Researcher: The target is a carrier domain-containing protein from Planctomycetota.

Target sequence: MGLDMTAFVMEIEETFGISIPDKDYQDLDTVGALSDYVARQYRVAEPDDVWQTVRRITSEHFNIPPAEIKPTSRWGEDLQIY

Starting minibinder: SRERLELLRRLFRRFWRAILPLAERYGASRRQRKAAFRRLFAAADEVEAAIEAGEDVTEAEMIEVFRRAYNEIKREFINQ

Here is the predicted structure of the unmutated complex.
């Protein structure tokens, strides 16, 4: 996992006030999987609010239009991150 | 040098986790925390570029880079 992806995950952690151990995020292959993980850890917000925030951060960090980011989008194969 | 890049990644994450309690302790604003993150990332990125250029960057040299960034960030939090 590269430095840019590491920085992205750290921004997610800070935004939601959670910790995402390396061993956990290794298995989060899609943007939706990450969003679902965050929603399970960060129970003070509705799942849809979590999704919109995760999509926005992904869009801003990687410079990808939000409309191109779907819950099924894979980091490498679909978004070409790494 | 894939081992060096993984070490860099772990040190970057470790130092940021050390900065978060400082931000809380000194009441750093959102703007200050974002600036601190960008500074730490810039330090990491500089080391990454050196490694990719073939430089032999030791663990001690990486730690020194991050320690300097950490100290600069701490001073900024204190002075605000």
């Amino acid at each position: 996992m590269g430095l840019d992806m590491t920085a992205f995950v750290m921004e997610i952690e800070e935004t939601f006030g959670i910790s995402i151990p390396d061993k956990d995020y290794q298995d989060l292959d899609t943007v939706g999987a990450l969003s679902d993980y965050v929603a399970r850890q960060y129970r003070v917000a509705e799942p849809d609010d979590v999704w919109q925030t995760v999509r926005r951060i992904t869009s801003e960090h990687f410079n990808i239009p939000p409309a191109e980011i779907k819950p099924t989008s894979r980091w490498g194969e679909d978004l070409q991150i790494y | 040098s894939r081992e060096r890049l993984e070490l860099l990644r772990r040190l970057f994450r470790r130092f940021w986790r050390a900065i978060l309690p400082l931000a809380e302790r000194y009441g750093a604003s959102r703007r200050q925390r974002k600036a601190a993150f960008r500074r730490l990332f810039a330090a990491a990125d500089e080391v990454e570029a050196a490694i990719e250029a073939g430089e032999d960057v030791t663990e001690a040299e990486m730690i020194e880079v991050f320690r300097r960034a950490y100290n600069e960030i701490k001073r900024e939090f204190i002075n605000q």

Modeller: All structures and binding effects here are computed predictions, not experimental measurements.

Researcher: What does R9Q/A44F do to the binder in the first round?

Modeller: Computed binding goes down. Binder R9 lies against target M1 and T6 and forms a salt bridge with D22, while binder A44 touches target L3. The variant has no reliable pose, but lost charge or crowding by phenylalanine could be responsible.

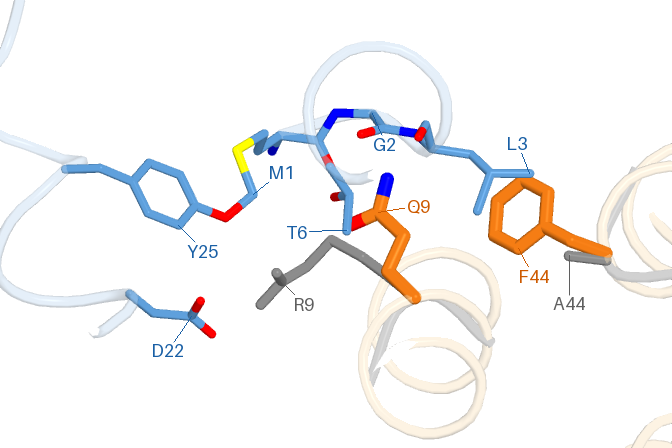
R9Q/A44F is overlaid on the earlier pose near target M1, L3, T6 and D22, with old side chains gray, new ones orange and target residues blue. In every panel, a dashed line is a polar contact in that particular model; the text goes by what most predictions agree on, which may be fewer bonds.

Researcher: What about R13K/A44I?

Modeller: That pair is predicted to be deleterious. Binder R13 pairs with target E13 and D22 and rests on M10. Lysine may bridge those acids less well, or isoleucine may crowd target L3, though the variant's placement is uncertain.

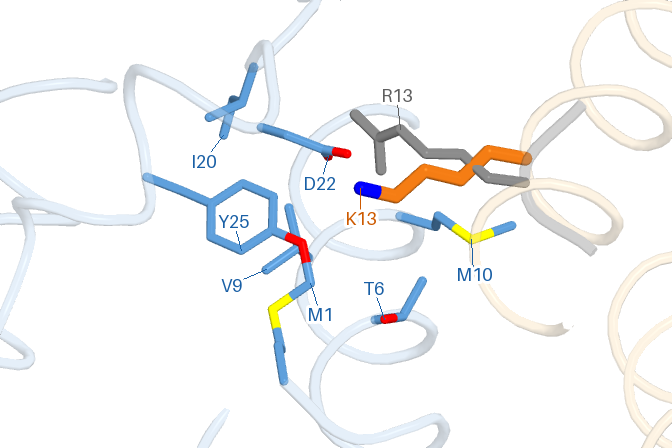
R13K is overlaid on the earlier pose near target M10 and D22.

Researcher: And R2E/R17H/F41Y?

Modeller: The set is predicted to be neutral, so the starting design remains the current lead. Binder Y41 keeps the contacts with target L3 and A7, reaches H61 and hydrogen-bonds to D4. Binder R9 trades target T6 and D22 for L3 and the M1 backbone, and R17H removes a salt bridge to target E13. Gains and losses may cancel, with binder position 2 making no lasting contact.

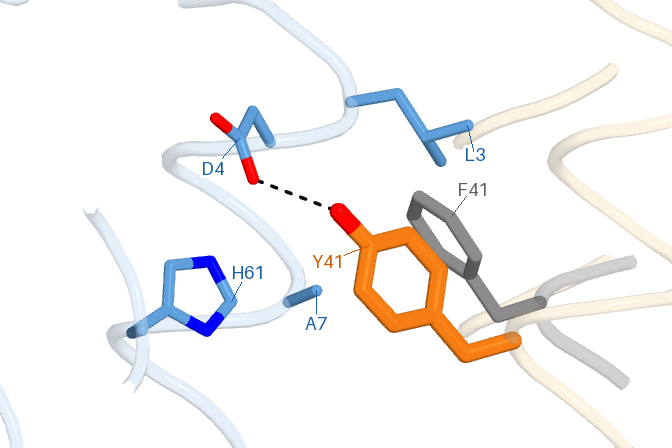
F41Y is shown with target L3, D4, A7 and H61.

Researcher: How does R9S/F12W fare?

Modeller: It is predicted to bind more weakly. Serine cannot replace binder R9's salt bridge, and tryptophan may be too large where binder F12 meets target L3, A7 and M10. Without a dependable pose, both explanations are inferences.

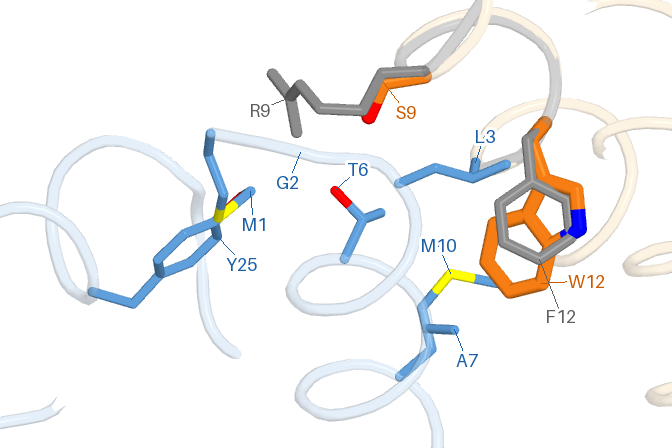
R9S/F12W is overlaid on the earlier pose near target L3, T6, A7 and M10.

Researcher: What happens with R17H/E48N/I51L?

Modeller: Computed binding goes up, and this becomes the current lead. Binder H17 lacks arginine's salt bridge to target E13, binder N48 only grazes target L3 where glutamate rested against it, and position 51 stays off the interface. Binder R9 now hydrogen-bonds to target T6 instead of simply leaning on it. These contacts do not clearly explain the gain.

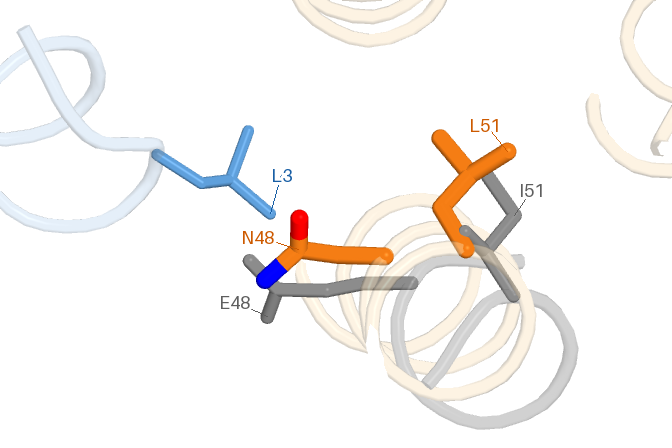
E48N/I51L is shown with target L3.

Researcher: From there, what does L20I/R33Q/F41W/N48D do?

Modeller: It is predicted to be strongly deleterious, with no trustworthy pose. Of these binder residues, only F41 has substantial contacts in the current lead, against target L3, D4 and A7. Tryptophan may not fit there, but its effect is not isolated.

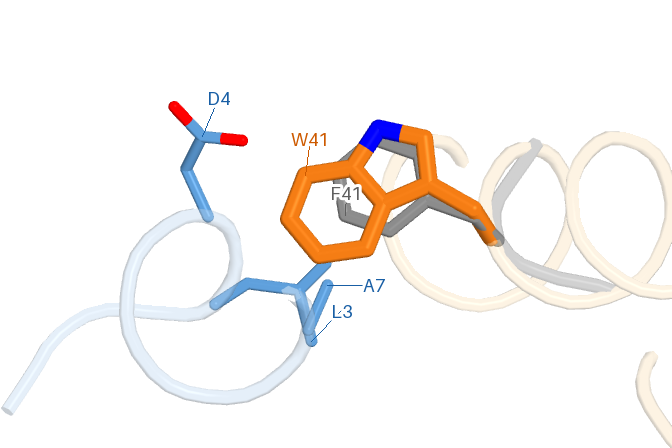
F41W is overlaid on the earlier pose near target L3, D4 and A7.

Researcher: And R9Q/R13F/F41Y/D45N?

Modeller: Computed binding falls sharply. The variant cannot be placed confidently, but it loses the arginines that pair with target D22 and E13. That seems a likelier cause than changing binder D45, which only brushes target L3, or F41Y, which appeared in a neutral set.

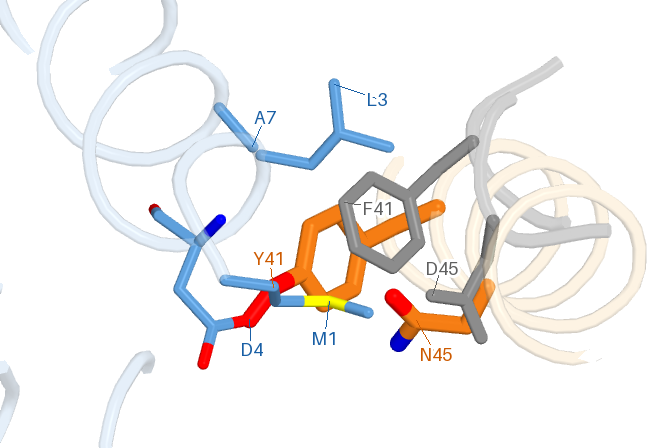
F41Y/D45N is shown with target M1, L3, D4 and A7.

Researcher: What about R13Q/L20Q/F41N?

Modeller: This variant is predicted to bind much more weakly, and its pose is unresolved. Binder L20 hardly reaches target E14, but R13Q removes the charge facing target E13, and F41N removes the ring covering target L3 and A7. Neutral amides probably substitute poorly for both.

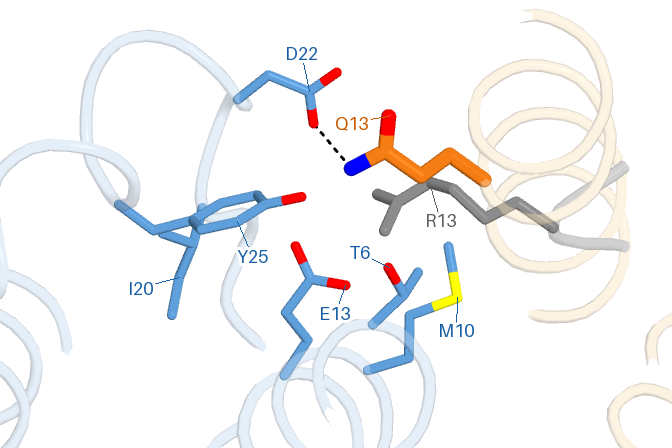
R13Q is shown with target T6, M10, E13 and D22.

Researcher: What comes of F12L/F37A/F41Y?

Modeller: The combination is predicted to be beneficial and is carried forward. Binder L12 contacts target T6 and M10, where phenylalanine covered L3, A7 and M10. Binder A37 gives up target A7 and just grazes M10, while binder Y41 retains target L3 and A7. Binder L5 now reaches target L3, and binder R13 leaves target M10 and hydrogen-bonds to the I20 backbone. Smaller side chains may let the helices settle differently, though no single mutation can take the credit.

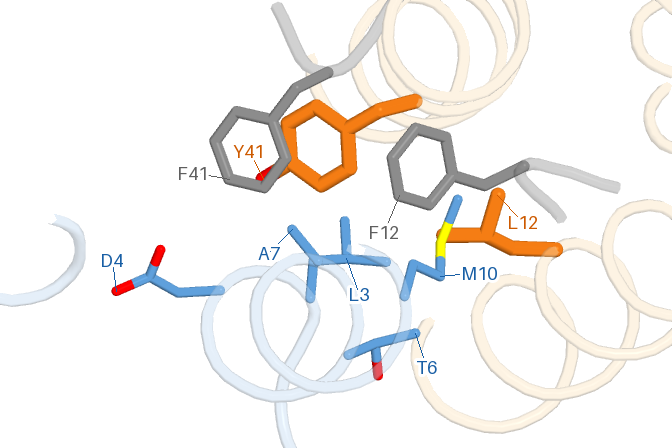
F12L/F41Y is shown with target L3, T6, A7 and M10.

Researcher: How about E6R/L20R/K34E?

Modeller: Computed binding drops steeply, leaving no reliable pose. In the current lead, binder E6 skims target M1, binder L20 rests on target S19, and binder K34 lies against target E14. Glutamate at 34 might repel that acid, and arginine might fit poorly at 20.

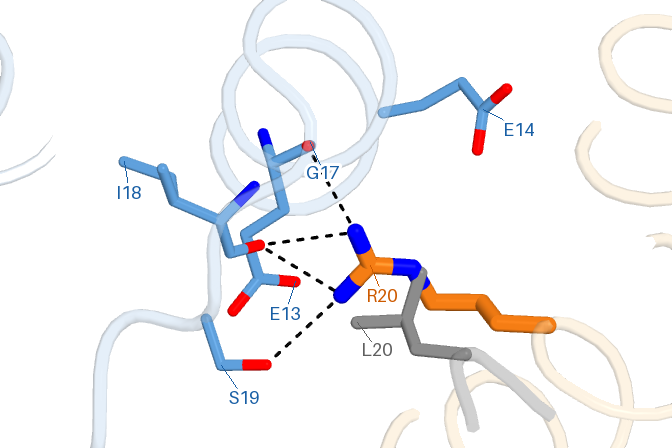
L20R is shown with target E13, E14 and S19.

Researcher: And R10Q/Q32L?

Modeller: This design is predicted to bind more tightly and becomes the current lead. Neither position contacts the target steadily, before or after, although neighbouring binder R33 gains contact with target E14. Leucine may stabilize the second helix, so the effect could be indirect.

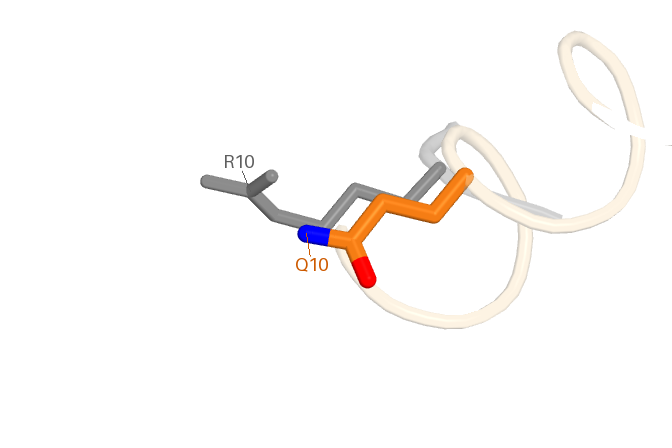
R10Q is shown with no target residue close enough to draw.

Researcher: What does R2E/A28V/R30A/A60D give?

Modeller: Computed binding rises, and all four mutations are kept. Only position 30 touches the target, and only lightly with either side chain. Binder R33 exchanges its salt bridge with target E14 for a hydrogen bond to that residue's backbone, and binder A37 settles against the same glutamate. The cause of the gain remains unclear.

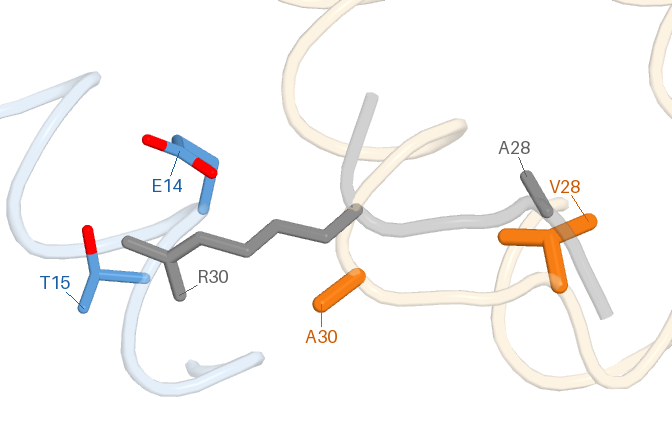
A28V/R30A is shown with target E14 and T15.

Researcher: What about P21R/D45L?

Modeller: The pair is predicted to be beneficial and joins the current lead. Neither site has a steady target contact in either design. However, binder H17 gains contact with target S19, binder L20 meets target E13, and binder Y41 hydrogen-bonds to the target L3 backbone. Replacing proline may regularize the first helix, but D45L could also contribute.

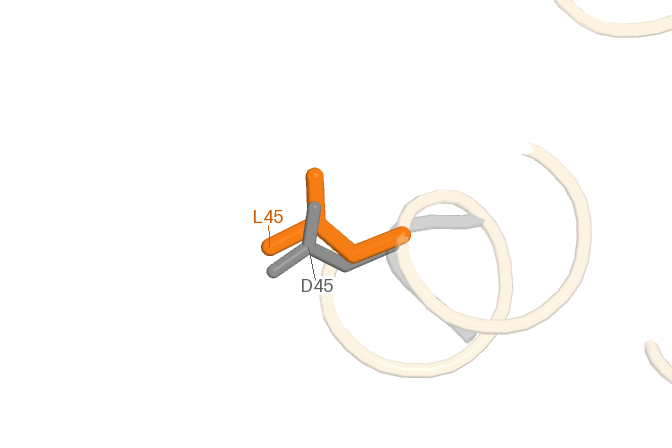
D45L is shown with no target residue close enough to draw.

Researcher: How does R13Y/H17E/Y41M fare?

Modeller: Much weaker binding is predicted. Binder R13 ties together target E13, D22 and the I20 backbone, which tyrosine is unlikely to manage. H17E puts an acid where histidine hydrogen-bonds to target E13, and Y41M removes the ring and hydroxyl beside target L3. Any could matter, as the new pose is uncertain.

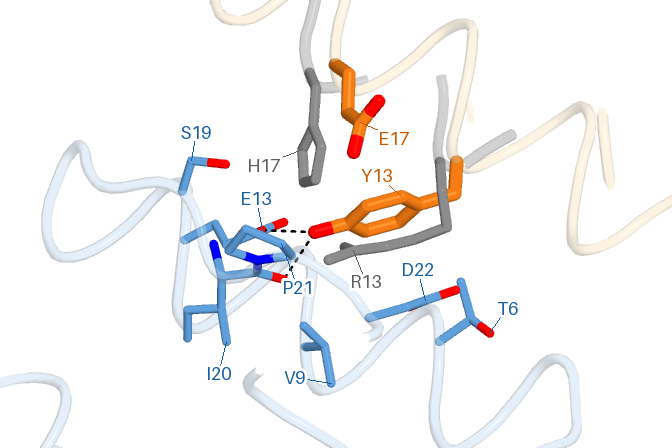
R13Y/H17E is shown with target E13, S19, I20 and D22.

Researcher: And L5M/R13L/A37Q?

Modeller: Computed binding goes down by a wide margin. Binder L13 still touches target T6 but loses arginine's salt bridges and backbone hydrogen bond. Binder M5 only skims target L3, and binder L20 leaves target E13 and S19. New contacts, including a hydrogen bond from binder Q37 to target E11, apparently cannot compensate.

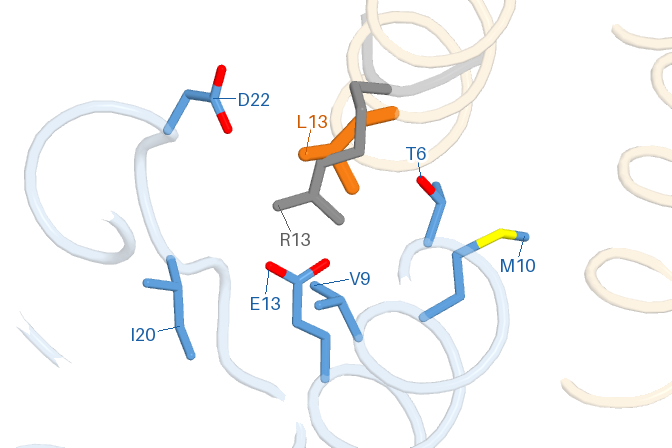
R13L is shown with target T6, E13, I20 and D22.

Researcher: What happens with R13Y/A30L/A37S/L40Q?

Modeller: The set is predicted to be strongly deleterious, and the binder has no dependable placement. Losing binder R13's polar network is again a plausible cause. Changes to binder A30 and A37 near target E14, or to L40 off the interface, may add to it.

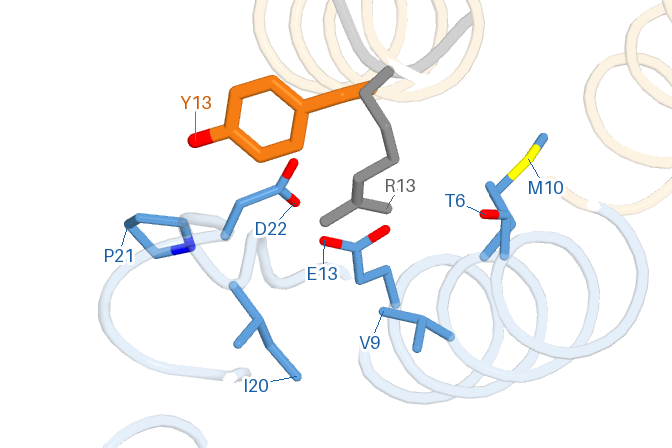
R13Y is overlaid on the earlier pose near target E13, I20 and D22.

Researcher: Which design is best overall?

Modeller: The one from the P21R/D45L round. It has a confidently modelled interface and is predicted to bind far more tightly than the start.

Its sequence is: SEERLELLRQLLRRFWHAILRLAERYGVSARLRKAAARRLYAAALEVNAALEAGEDVTEDEMIEVFRRAYNEIKREFINQ

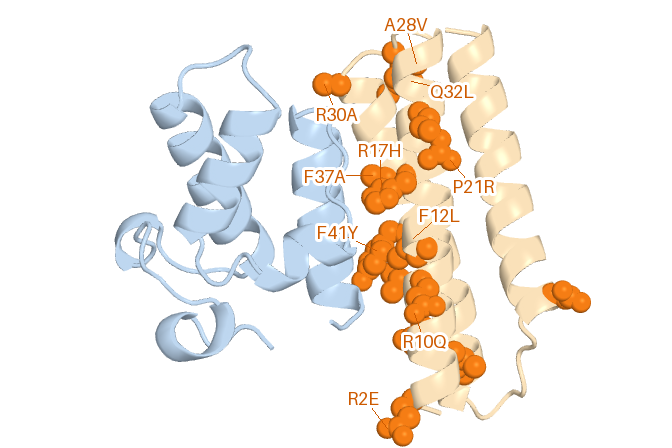
The final complex shows the target in pale blue and the binder in pale orange, with side chains changed from the start as orange spheres.

Researcher: So what does this target want from a binder?

Modeller: The predictions favor arginines at binder positions 9 and 13, which between them pair with target E13 and D22 and hydrogen-bond to the backbone. They also favor nonpolar cover over target L3, T6, A7 and M10, supplied by binder L5, L12, W16 and Y41, with both aromatics adding hydrogen bonds. Around target E13, E14 and S19, the preferred design has hydrogen-bonding H17, nonpolar L20, basic R33 and K34, and a small A37.

They disfavor replacing either central arginine, even with lysine at 13. Sets with bulky residues at binder position 44, acids at 17 or 34, or tryptophan, asparagine or methionine at 41 also lower computed binding. Because every round combines mutations, these preferences for individual positions remain inferences.